# Mutating an antibody Fv against a Planctomycetales transport-associated protein

Target, a transport-associated protein from Planctomycetales: MEALAPACALVDHVHGLLSQSPHIAPRDLQVIADEGAVRLHGTVGSFFQKQMAQELLRRVDGVERIENLLQVNW

Starting antibody Fv: VH: EVQLVESGGGLVQPGGSLRLSCAASEFTLSDYFMSWVRQAPGKGLEWVSVIIDEDSTYYADSVKGRFTISRDNSKNTLYLQMNSLRAEDTGVYYCARQGGRGLDYWGQGTLVTVSS VL: DIQMTQSPSSLSASVGDRVTITCQASQDIKYDLNWYQQKPGKAPKLLIFDADRLQTGVPSRFSASGSGTDFTFTISSLQPEDIATYYCHQHDIYSSTFGQGTRLEIK

Structure prediction before any mutation:
Amino acid sequence: MEALAPACALVDHVHGLLSQSPHIAPRDLQVIADEGAVRLHGTVGSFFQKQMAQELLRRVDGVERIENLLQVNW
Amino acid sequence: EVQLVESGGGLVQPGGSLRLSCAASEFTLSDYFMSWVRQAPGKGLEWVSVIIDEDSTYYADSVKGRFTISRDNSKNTLYLQMNSLRAEDTGVYYCARQGGRGLDYWGQGTLVTVSS
Amino acid sequence: DIQMTQSPSSLSASVGDRVTITCQASQDIKYDLNWYQQKPGKAPKLLIFDADRLQTGVPSRFSASGSGTDFTFTISSLQPEDIATYYCHQHDIYSSTFGQGTRLEIK
């Protein structure tokens, strides 16, 4: 993961992308950029939504790897 | 426990068709991406196809236009329709559940033999 | 399409040996690489995901590293039950590719 300034911009972009996606409905979403990795916390409604959140991020410039800690609750 | 059971394999002539089925138990198939992977006798694994949902399916170049992946959610069953079969399509066909970590559960496979 | 090249194609080792297998991608795939084990007559089993993370229930003697185009899989102390063919796999929802496989035998 890059320096703090690029990490802040990446966090905001990722948070916006996931929060605004019509394919998932995260609650209490927290995005953390740490040591070349993006970590996701929060709640989604299904395993499909949890996996879709991860797959949406694989295509984002600056996201090298994803640690998906989203909880599945309805 | 999660189980995937393939069926529908058999002997077929070149140019023929075959439909494979994969019955899933202990999980809802539509909650996951589902894939087919094949293995020719004595050879390595070859990814064939994935279904994300009914509108999003993807295929290896070697099978595009000939194979169609689909599912019936009311039967919790995945399908692979194989048309215009060729000798090089011979192999064991596995269905696999594709989670965020990769292909985490596999069936035991069904053999397809394409021979004249 | 991405090409995945595994090395070696086969190897023999003794129980207790350290075993190393490599996988090279034809282009940068970041950490999107998994490792699978396939024993004779059985379906493959996921061992390593996201380049270096152990799947649940996999013994700690298995490990992996790498990113980008060059990836390494290691068994720190070979056990008799580790006889299998090992595959790397590039994980992508639009196109995915397995390496050719590495057959591991006991001397």

The site combined a helical surface, running from Phe47 to Arg58, with a loop and strand bearing Arg59, Val63, Glu64 and Arg65. Initially VH covered the helix around Phe48 and Gln51, while VL faced the charged stretch from Glu55 to Arg65.

Numbering is sequential along each chain. Antibody residues are marked VH or VL, and unmarked residues are the target's. All structures were models, and all binding outcomes were predicted from them, not measured.

## VH F33T + VH G99L + VL D32S

VH Phe33 lay against Phe48, Gln51, Met52 and Glu55, VH Gly99 made a backbone hydrogen bond with Gln51, and VL Asp32 formed a salt bridge with Arg58. The predicted effect on affinity was severely detrimental. No reliable binding pose emerged. Losing an aromatic surface and a charge pair was a plausible cause, but the mutations could not be judged separately.

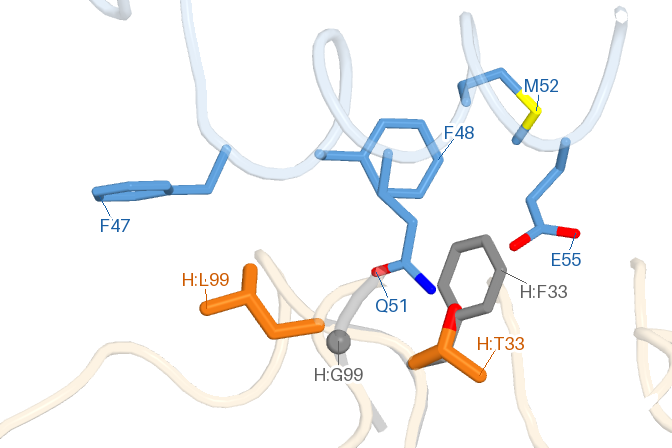
VH F33T + VH G99L, overlaid on the earlier pose near Phe48, Gln51 and Met52, with old side chains gray, new ones orange and target residues blue. Throughout, dashed lines are the polar contacts of just the one model drawn; some don't hold up in repeat predictions, and the text doesn't count them.

## VH F33T + VL Y31T + VL D32G

This mutant changed the same VH Phe33 and VL Asp32, plus VL Tyr31, which rested against Glu64 and Arg65. It was predicted to bind far worse than the starting design. Its placement was uncertain, perhaps because smaller residues withdrew support from both ends of the site.

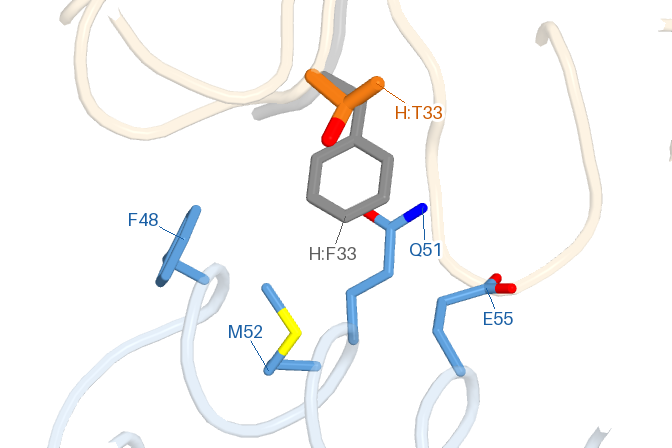
VH F33T, overlaid on the earlier pose beside Phe48, Gln51, Met52 and Glu55.

## VH G100L + VL D92L

VH Gly100, in CDR-H3, offered only a backbone hydrogen bond with Gln54, and VL Asp92 had no persistent target contact. As a result of the pair, predicted affinity was gained, and the mutant became the running best. VH Leu100 kept the bond and settled against Phe47, Lys50 and Gln51, while VL Leu92 made no lasting contact. Added nonpolar burial on the helix was the likeliest explanation, although neither mutation was tested alone.

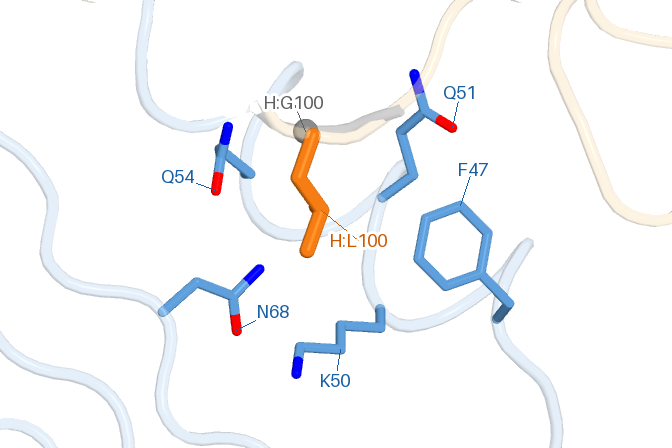
VH G100L among Phe47, Lys50, Gln51 and Gln54.

## VL D52N

VL Asp52, in CDR-L2, formed a salt bridge with Arg65. The computed effect of its replacement on affinity was detrimental. VL Asn52 still hydrogen-bonded to Arg65. Since asparagine is nearly the same shape as aspartate, the missing charge probably mattered.

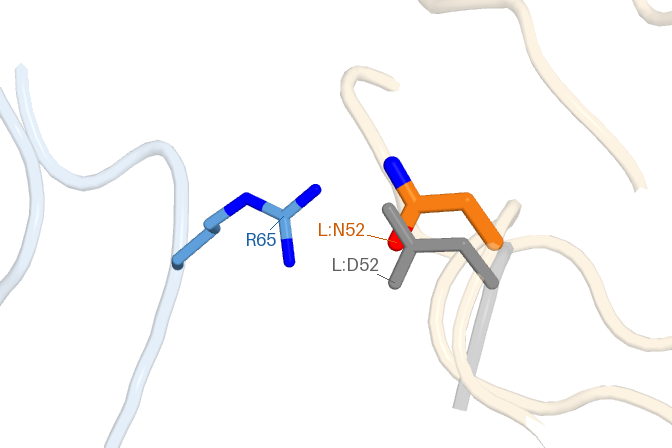
VL D52N beside Arg65.

## VL Y31N

The ring of VL Tyr31, in CDR-L1, lay along Glu64 and Arg65. The mutation was predicted to make the antibody bind far worse. The complex could not be modeled with confidence, suggesting that a short amide was a poor substitute for the ring's broad surface.

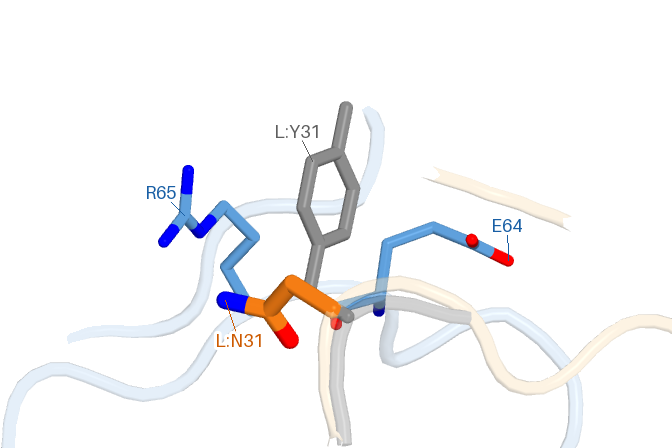
VL Y31N, overlaid on the earlier pose near Glu64 and Arg65.

## VH I52V + VL Y31L

VH Ile52 touched Phe48, and VL Tyr31 spanned Glu64 and Arg65. With both replaced, predicted affinity fell. VH Val52 still reached Phe48, but VL Leu31 met only Arg65, and VL Asp50 lost its backbone hydrogen bond with that arginine. The contacts pointed toward the leucine, without excluding a cost from the valine.

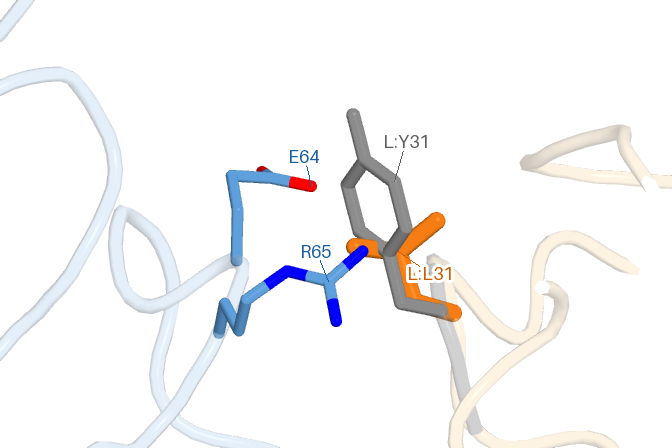
VL Y31L near Glu64 and Arg65.

## VL D52T

Threonine replaced VL Asp52, the salt-bridge partner of Arg65. The expected effect on affinity was unfavorable. VL Thr52 only grazed the arginine, and the backbone hydrogen bond between VL Asp50 and Arg65 disappeared. In this background, the carboxylate seemed to help organize neighboring contacts.

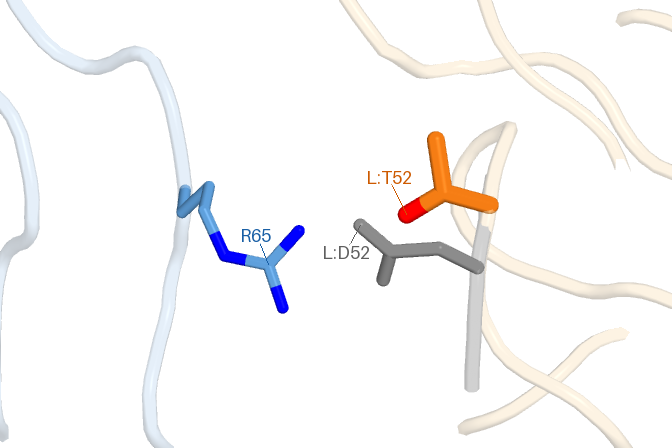
VL D52T beside Arg65.

## VH G99T

VH Gly99 engaged Gln51 through a backbone hydrogen bond. The mutant was predicted to bind far worse than the running best. No trustworthy pose was available to explain why, though a β-branched residue might have restricted the conformation of CDR-H3.

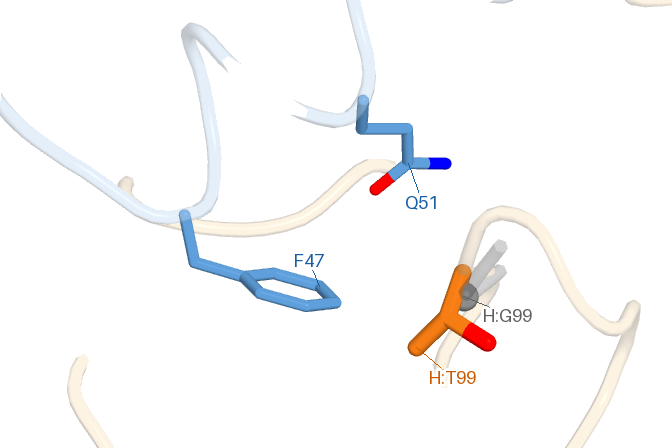
VH G99T near Phe47 and Gln51.

## VH F33G + VL Y31N

These mutations removed the VH Phe33 ring from the helix and the VL Tyr31 ring from Glu64 and Arg65. Much predicted affinity was lost as a result, and the binding geometry was unresolved. Because VL Y31N alone had already been very damaging, the mutant revealed little about VH Phe33.

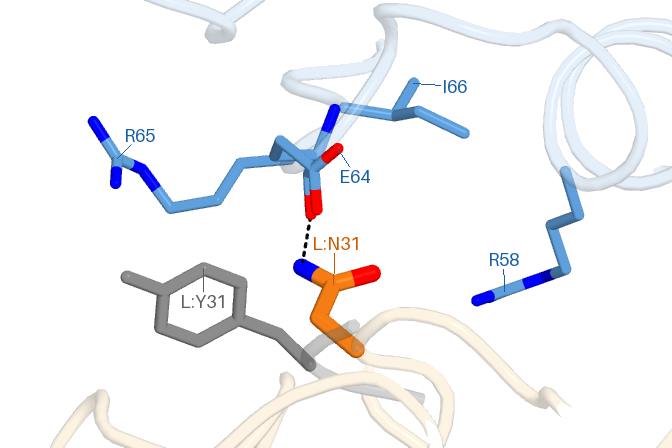
VL Y31N with Arg58, Glu64, Arg65 and Ile66.

## VH Q98F + VH L100V + VL D50S

VH Gln98 made a backbone hydrogen bond with Gln51, and VH Leu100 sat against Phe47, Lys50 and Gln51 while bonding to Gln54. VL Asp50 had a salt bridge with Arg58 and a backbone hydrogen bond with Arg65. The predicted effect on affinity was strongly detrimental. The model gave no dependable arrangement, and any of the changes could have been responsible.

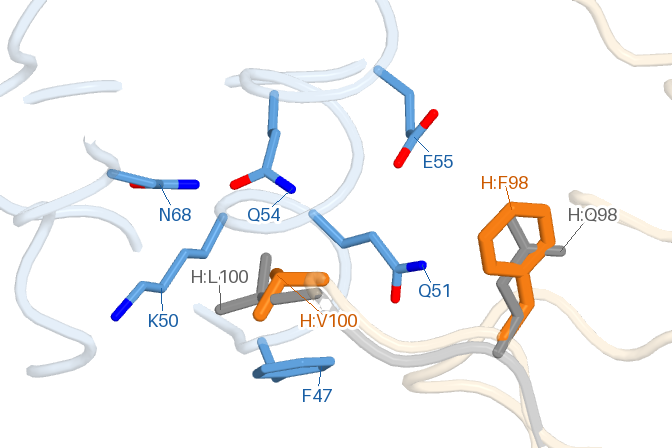
VH L100V + VH Q98F, overlaid on the earlier pose near Phe47, Lys50, Gln51, Gln54 and Glu55.

## VH R101D + VL I29V + VL H91D

Neither VH Arg101 nor VL Ile29 touched the target consistently, and VL His91 by now only brushed Glu55 and Arg58. The mutations were predicted to make the antibody bind better, and all were carried into the new running best.

VL Asp91 formed a salt bridge and a backbone hydrogen bond with Arg58, while VH Asp101 and VL Val29 made no stable contact. VL Asp50 gained a salt bridge with Arg65, and VH Leu100 took over a backbone bond with Gln51 from VH Gln98, although VL Asp28 came near the like-charged Glu64. A more negative antibody surface plausibly suited the target's arginines, but no single mutation could be credited.

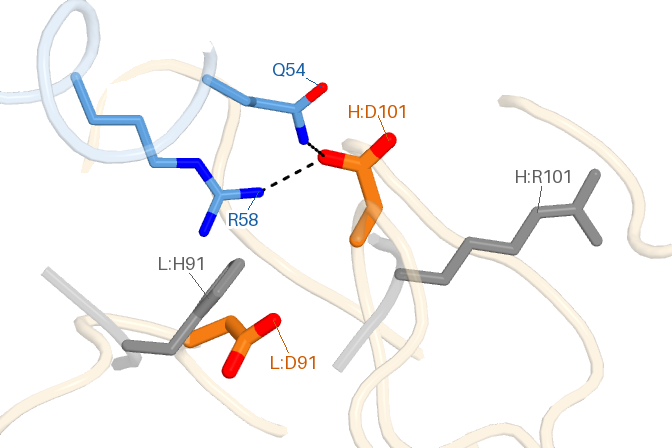
VL H91D + VH R101D near Gln54 and Arg58.

## VH F33W + VH L100N

VH Phe33 covered Phe48, Gln51, Met52 and Glu55, while VH Leu100 lay against Phe47, Lys50, Gln51 and Gln54. Replacing both caused a large loss of predicted affinity. No convincing pose was found. Crowding by tryptophan, the polarity of asparagine, or both might have spoiled the fit to the helix.

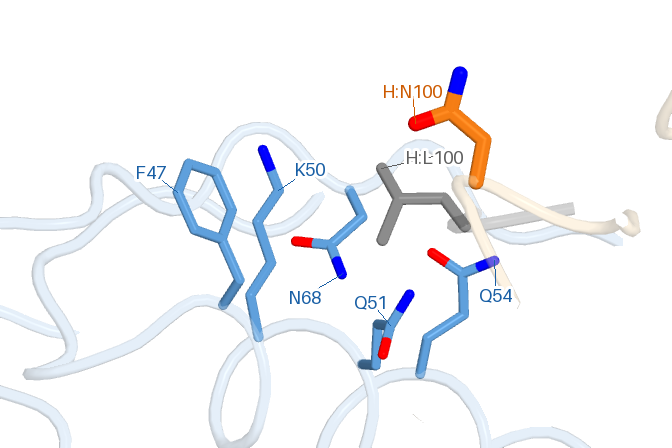
VH L100N among Phe47, Lys50, Gln51 and Gln54.

## VL D52W

A large indole replaced the VL Asp52 carboxylate that paired with Arg65. The computed effect on affinity was severely detrimental. VL Trp52 hardly reached the arginine, and VL Asp50 lost both its salt bridge and its backbone bond there. Bulk apparently compounded the loss of charge.

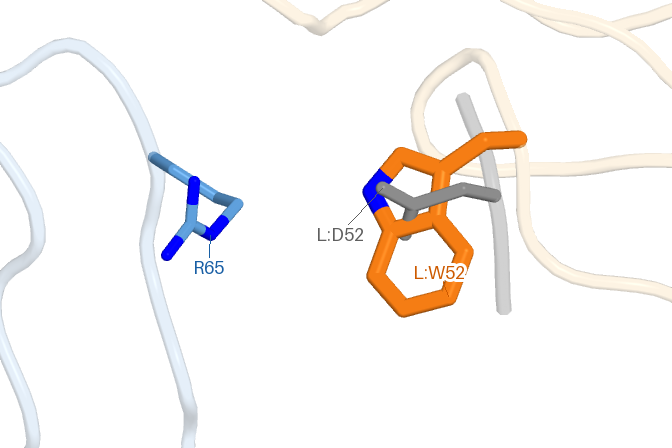
VL D52W beside Arg65.

## VH L100F

VH Leu100 touched Phe47, Lys50, Gln51 and Gln54, making backbone hydrogen bonds with both glutamines. Phenylalanine was predicted to make the antibody bind far worse. The ring kept contact with Lys50 and Gln51 only, and the backbone bonds were gone. The position evidently depended on shape as well as hydrophobicity.

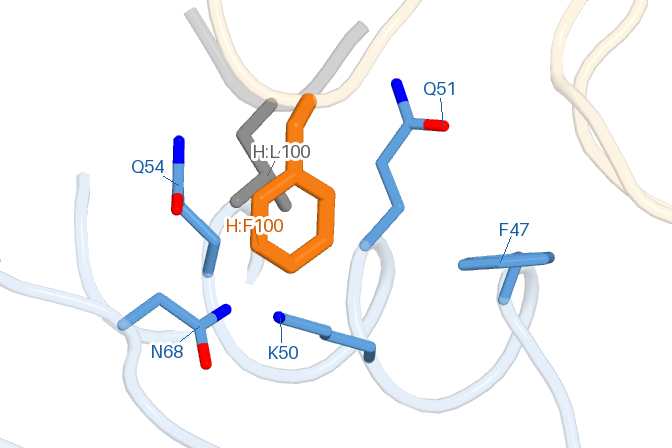
VH L100F among Phe47, Lys50, Gln51 and Gln54.

## VL S95P

VL Ser95, in CDR-L3, had no regular contact with the target. As a result of the mutation, predicted affinity was gained, and this mutant became the running best.

VL Pro95 also stayed clear of the target, but VL Leu92 now leaned against Arg58 and made a backbone hydrogen bond with Arg59. VL Asp91 gave up its bonds with Arg58, and the backbone bond with Gln51 returned from VH Leu100 to VH Gln98. Proline restricts backbone rotation, so it probably acted indirectly by shaping the loop.

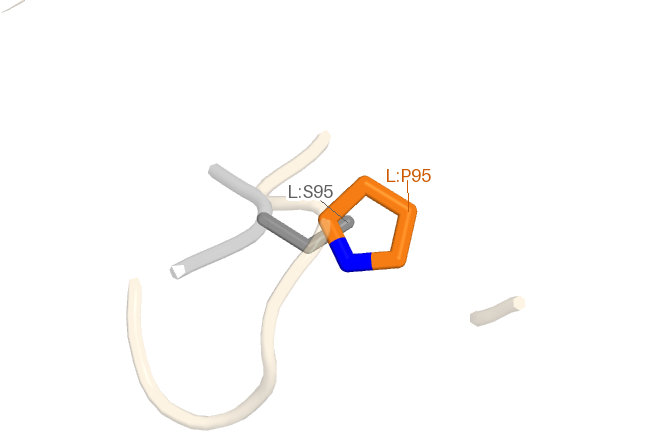
VL S95P, with no target residue close enough to be drawn.

## VL D52T + VL D91S

VL Asp52 still paired with Arg65, whereas VL Asp91 now only skimmed Arg58. Essentially no effect on affinity was expected, and the running best was retained. VL Thr52 hydrogen-bonded to Arg65, and VL Ser91 lightly touched Arg58 and Arg59. VL Asp50 gained packing against Arg65 and VH Asp53 against Phe48, while VL Tyr31 left Glu64. These adjustments may have offset the lost salt bridge, so the earlier cost of VL D52T appeared to depend on context.

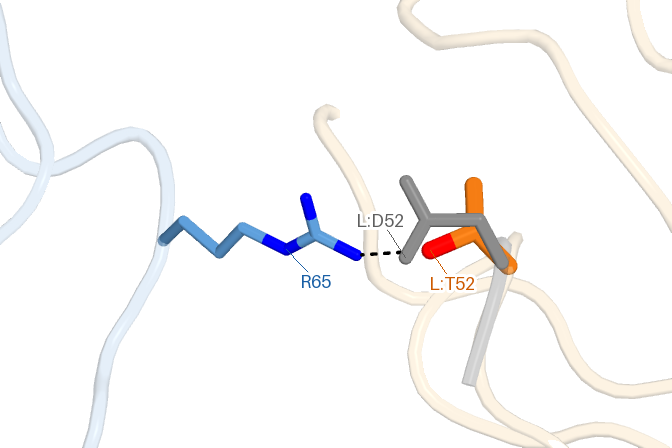
VL D52T beside Arg65.

## VH G99L + VL Y31W

VH Gly99 had its backbone bond with Gln51, and VL Tyr31 lay across Glu64 and Arg65. The mutant was predicted to bind about as well as the running best, and was not kept.

VL Trp31 preserved the tyrosine's contacts, while VH Leu99 scarcely touched Gln51. VH Leu100 lost contact with Phe47 and shifted its backbone bond from Gln54 to Gln51, but VH Asp31 reached Phe47 and VH Asp101 paired with Arg58. Gains and losses apparently balanced, and VH position 99 could accept a side chain in this setting.

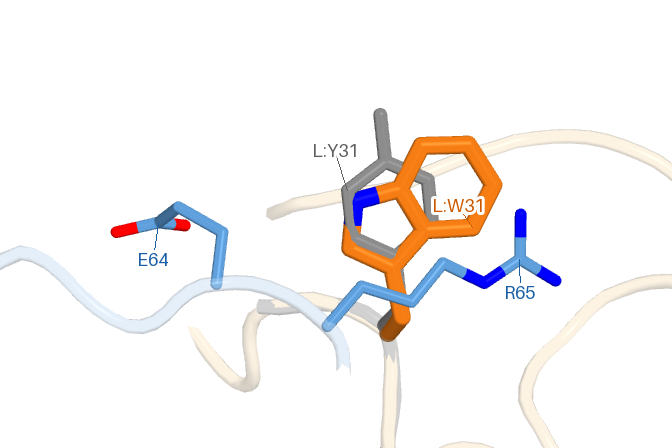
VL Y31W near Glu64 and Arg65.

## VL Y31N

Asparagine again replaced VL Tyr31 at Glu64 and Arg65, now in the background containing VL Pro95. Predicted affinity was lost, though less drastically than before. VL Asn31 touched only Arg65, while VL Asp91 regained its salt bridge and backbone bond with Arg58. The surrounding interface may have cushioned the loss of the ring.

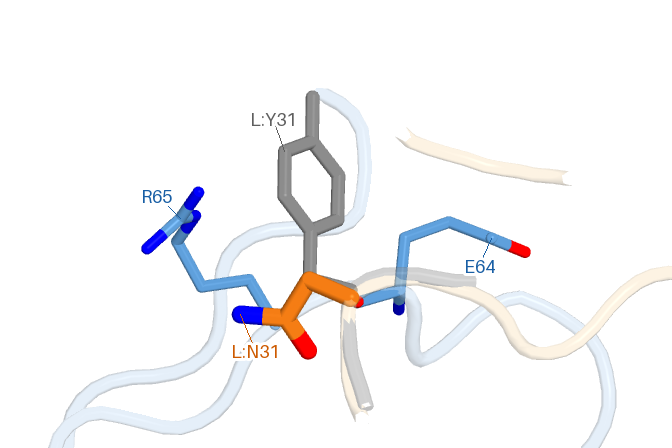
VL Y31N near Glu64 and Arg65.

## The overall best design

The best design was the VL S95P mutant, which carried VH G100L + VH R101D + VL I29V + VL H91D + VL D92L + VL S95P. It was predicted to bind far better than the starting antibody, with moderate confidence in the modeled interface.

Final sequence: VH: EVQLVESGGGLVQPGGSLRLSCAASEFTLSDYFMSWVRQAPGKGLEWVSVIIDEDSTYYADSVKGRFTISRDNSKNTLYLQMNSLRAEDTGVYYCARQGLDGLDYWGQGTLVTVSS VL: DIQMTQSPSSLSASVGDRVTITCQASQDVKYDLNWYQQKPGKAPKLLIFDADRLQTGVPSRFSASGSGTDFTFTISSLQPEDIATYYCHQDLIYPSTFGQGTRLEIK

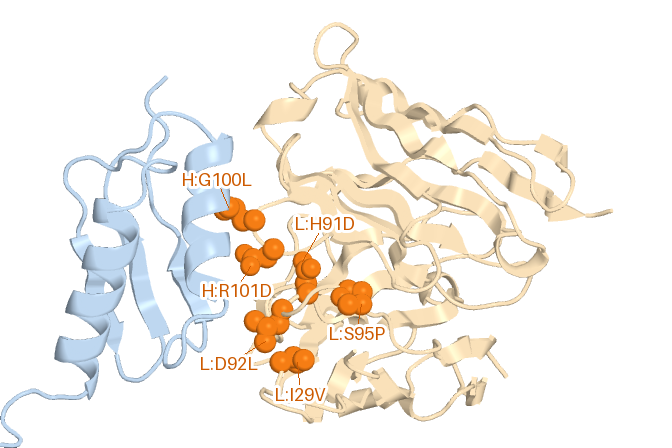
The final complex, with the target pale blue, the antibody pale orange and side chains differing from the start as orange spheres.

## What the predictions favored

On the helix, the predictions favored leucine at VH 100, fitted against Phe47, Lys50, Gln51 and Gln54, with CDR-H3 backbone bonds to the glutamines. VH Phe33 remained over Phe48 and Met52. Every mutant replacing it fared far worse, but each carried other changes.

The charged end favored an aromatic residue at VL 31 across Glu64 and Arg65, with tyrosine retained and tryptophan tolerated in combination. Aspartates at VL 32, 50 and 52 complemented Arg58 and Arg65. Only VL 52 was tested alone, and its charge proved dispensable in one double mutant. Proline at VL 95 was favored, probably for positioning VL Leu92 against Arg58.

The predictions argued against phenylalanine at VH 100, threonine at VH 99, asparagine at VL 31, and neutral replacements for VL Asp52 on their own, above all bulky tryptophan.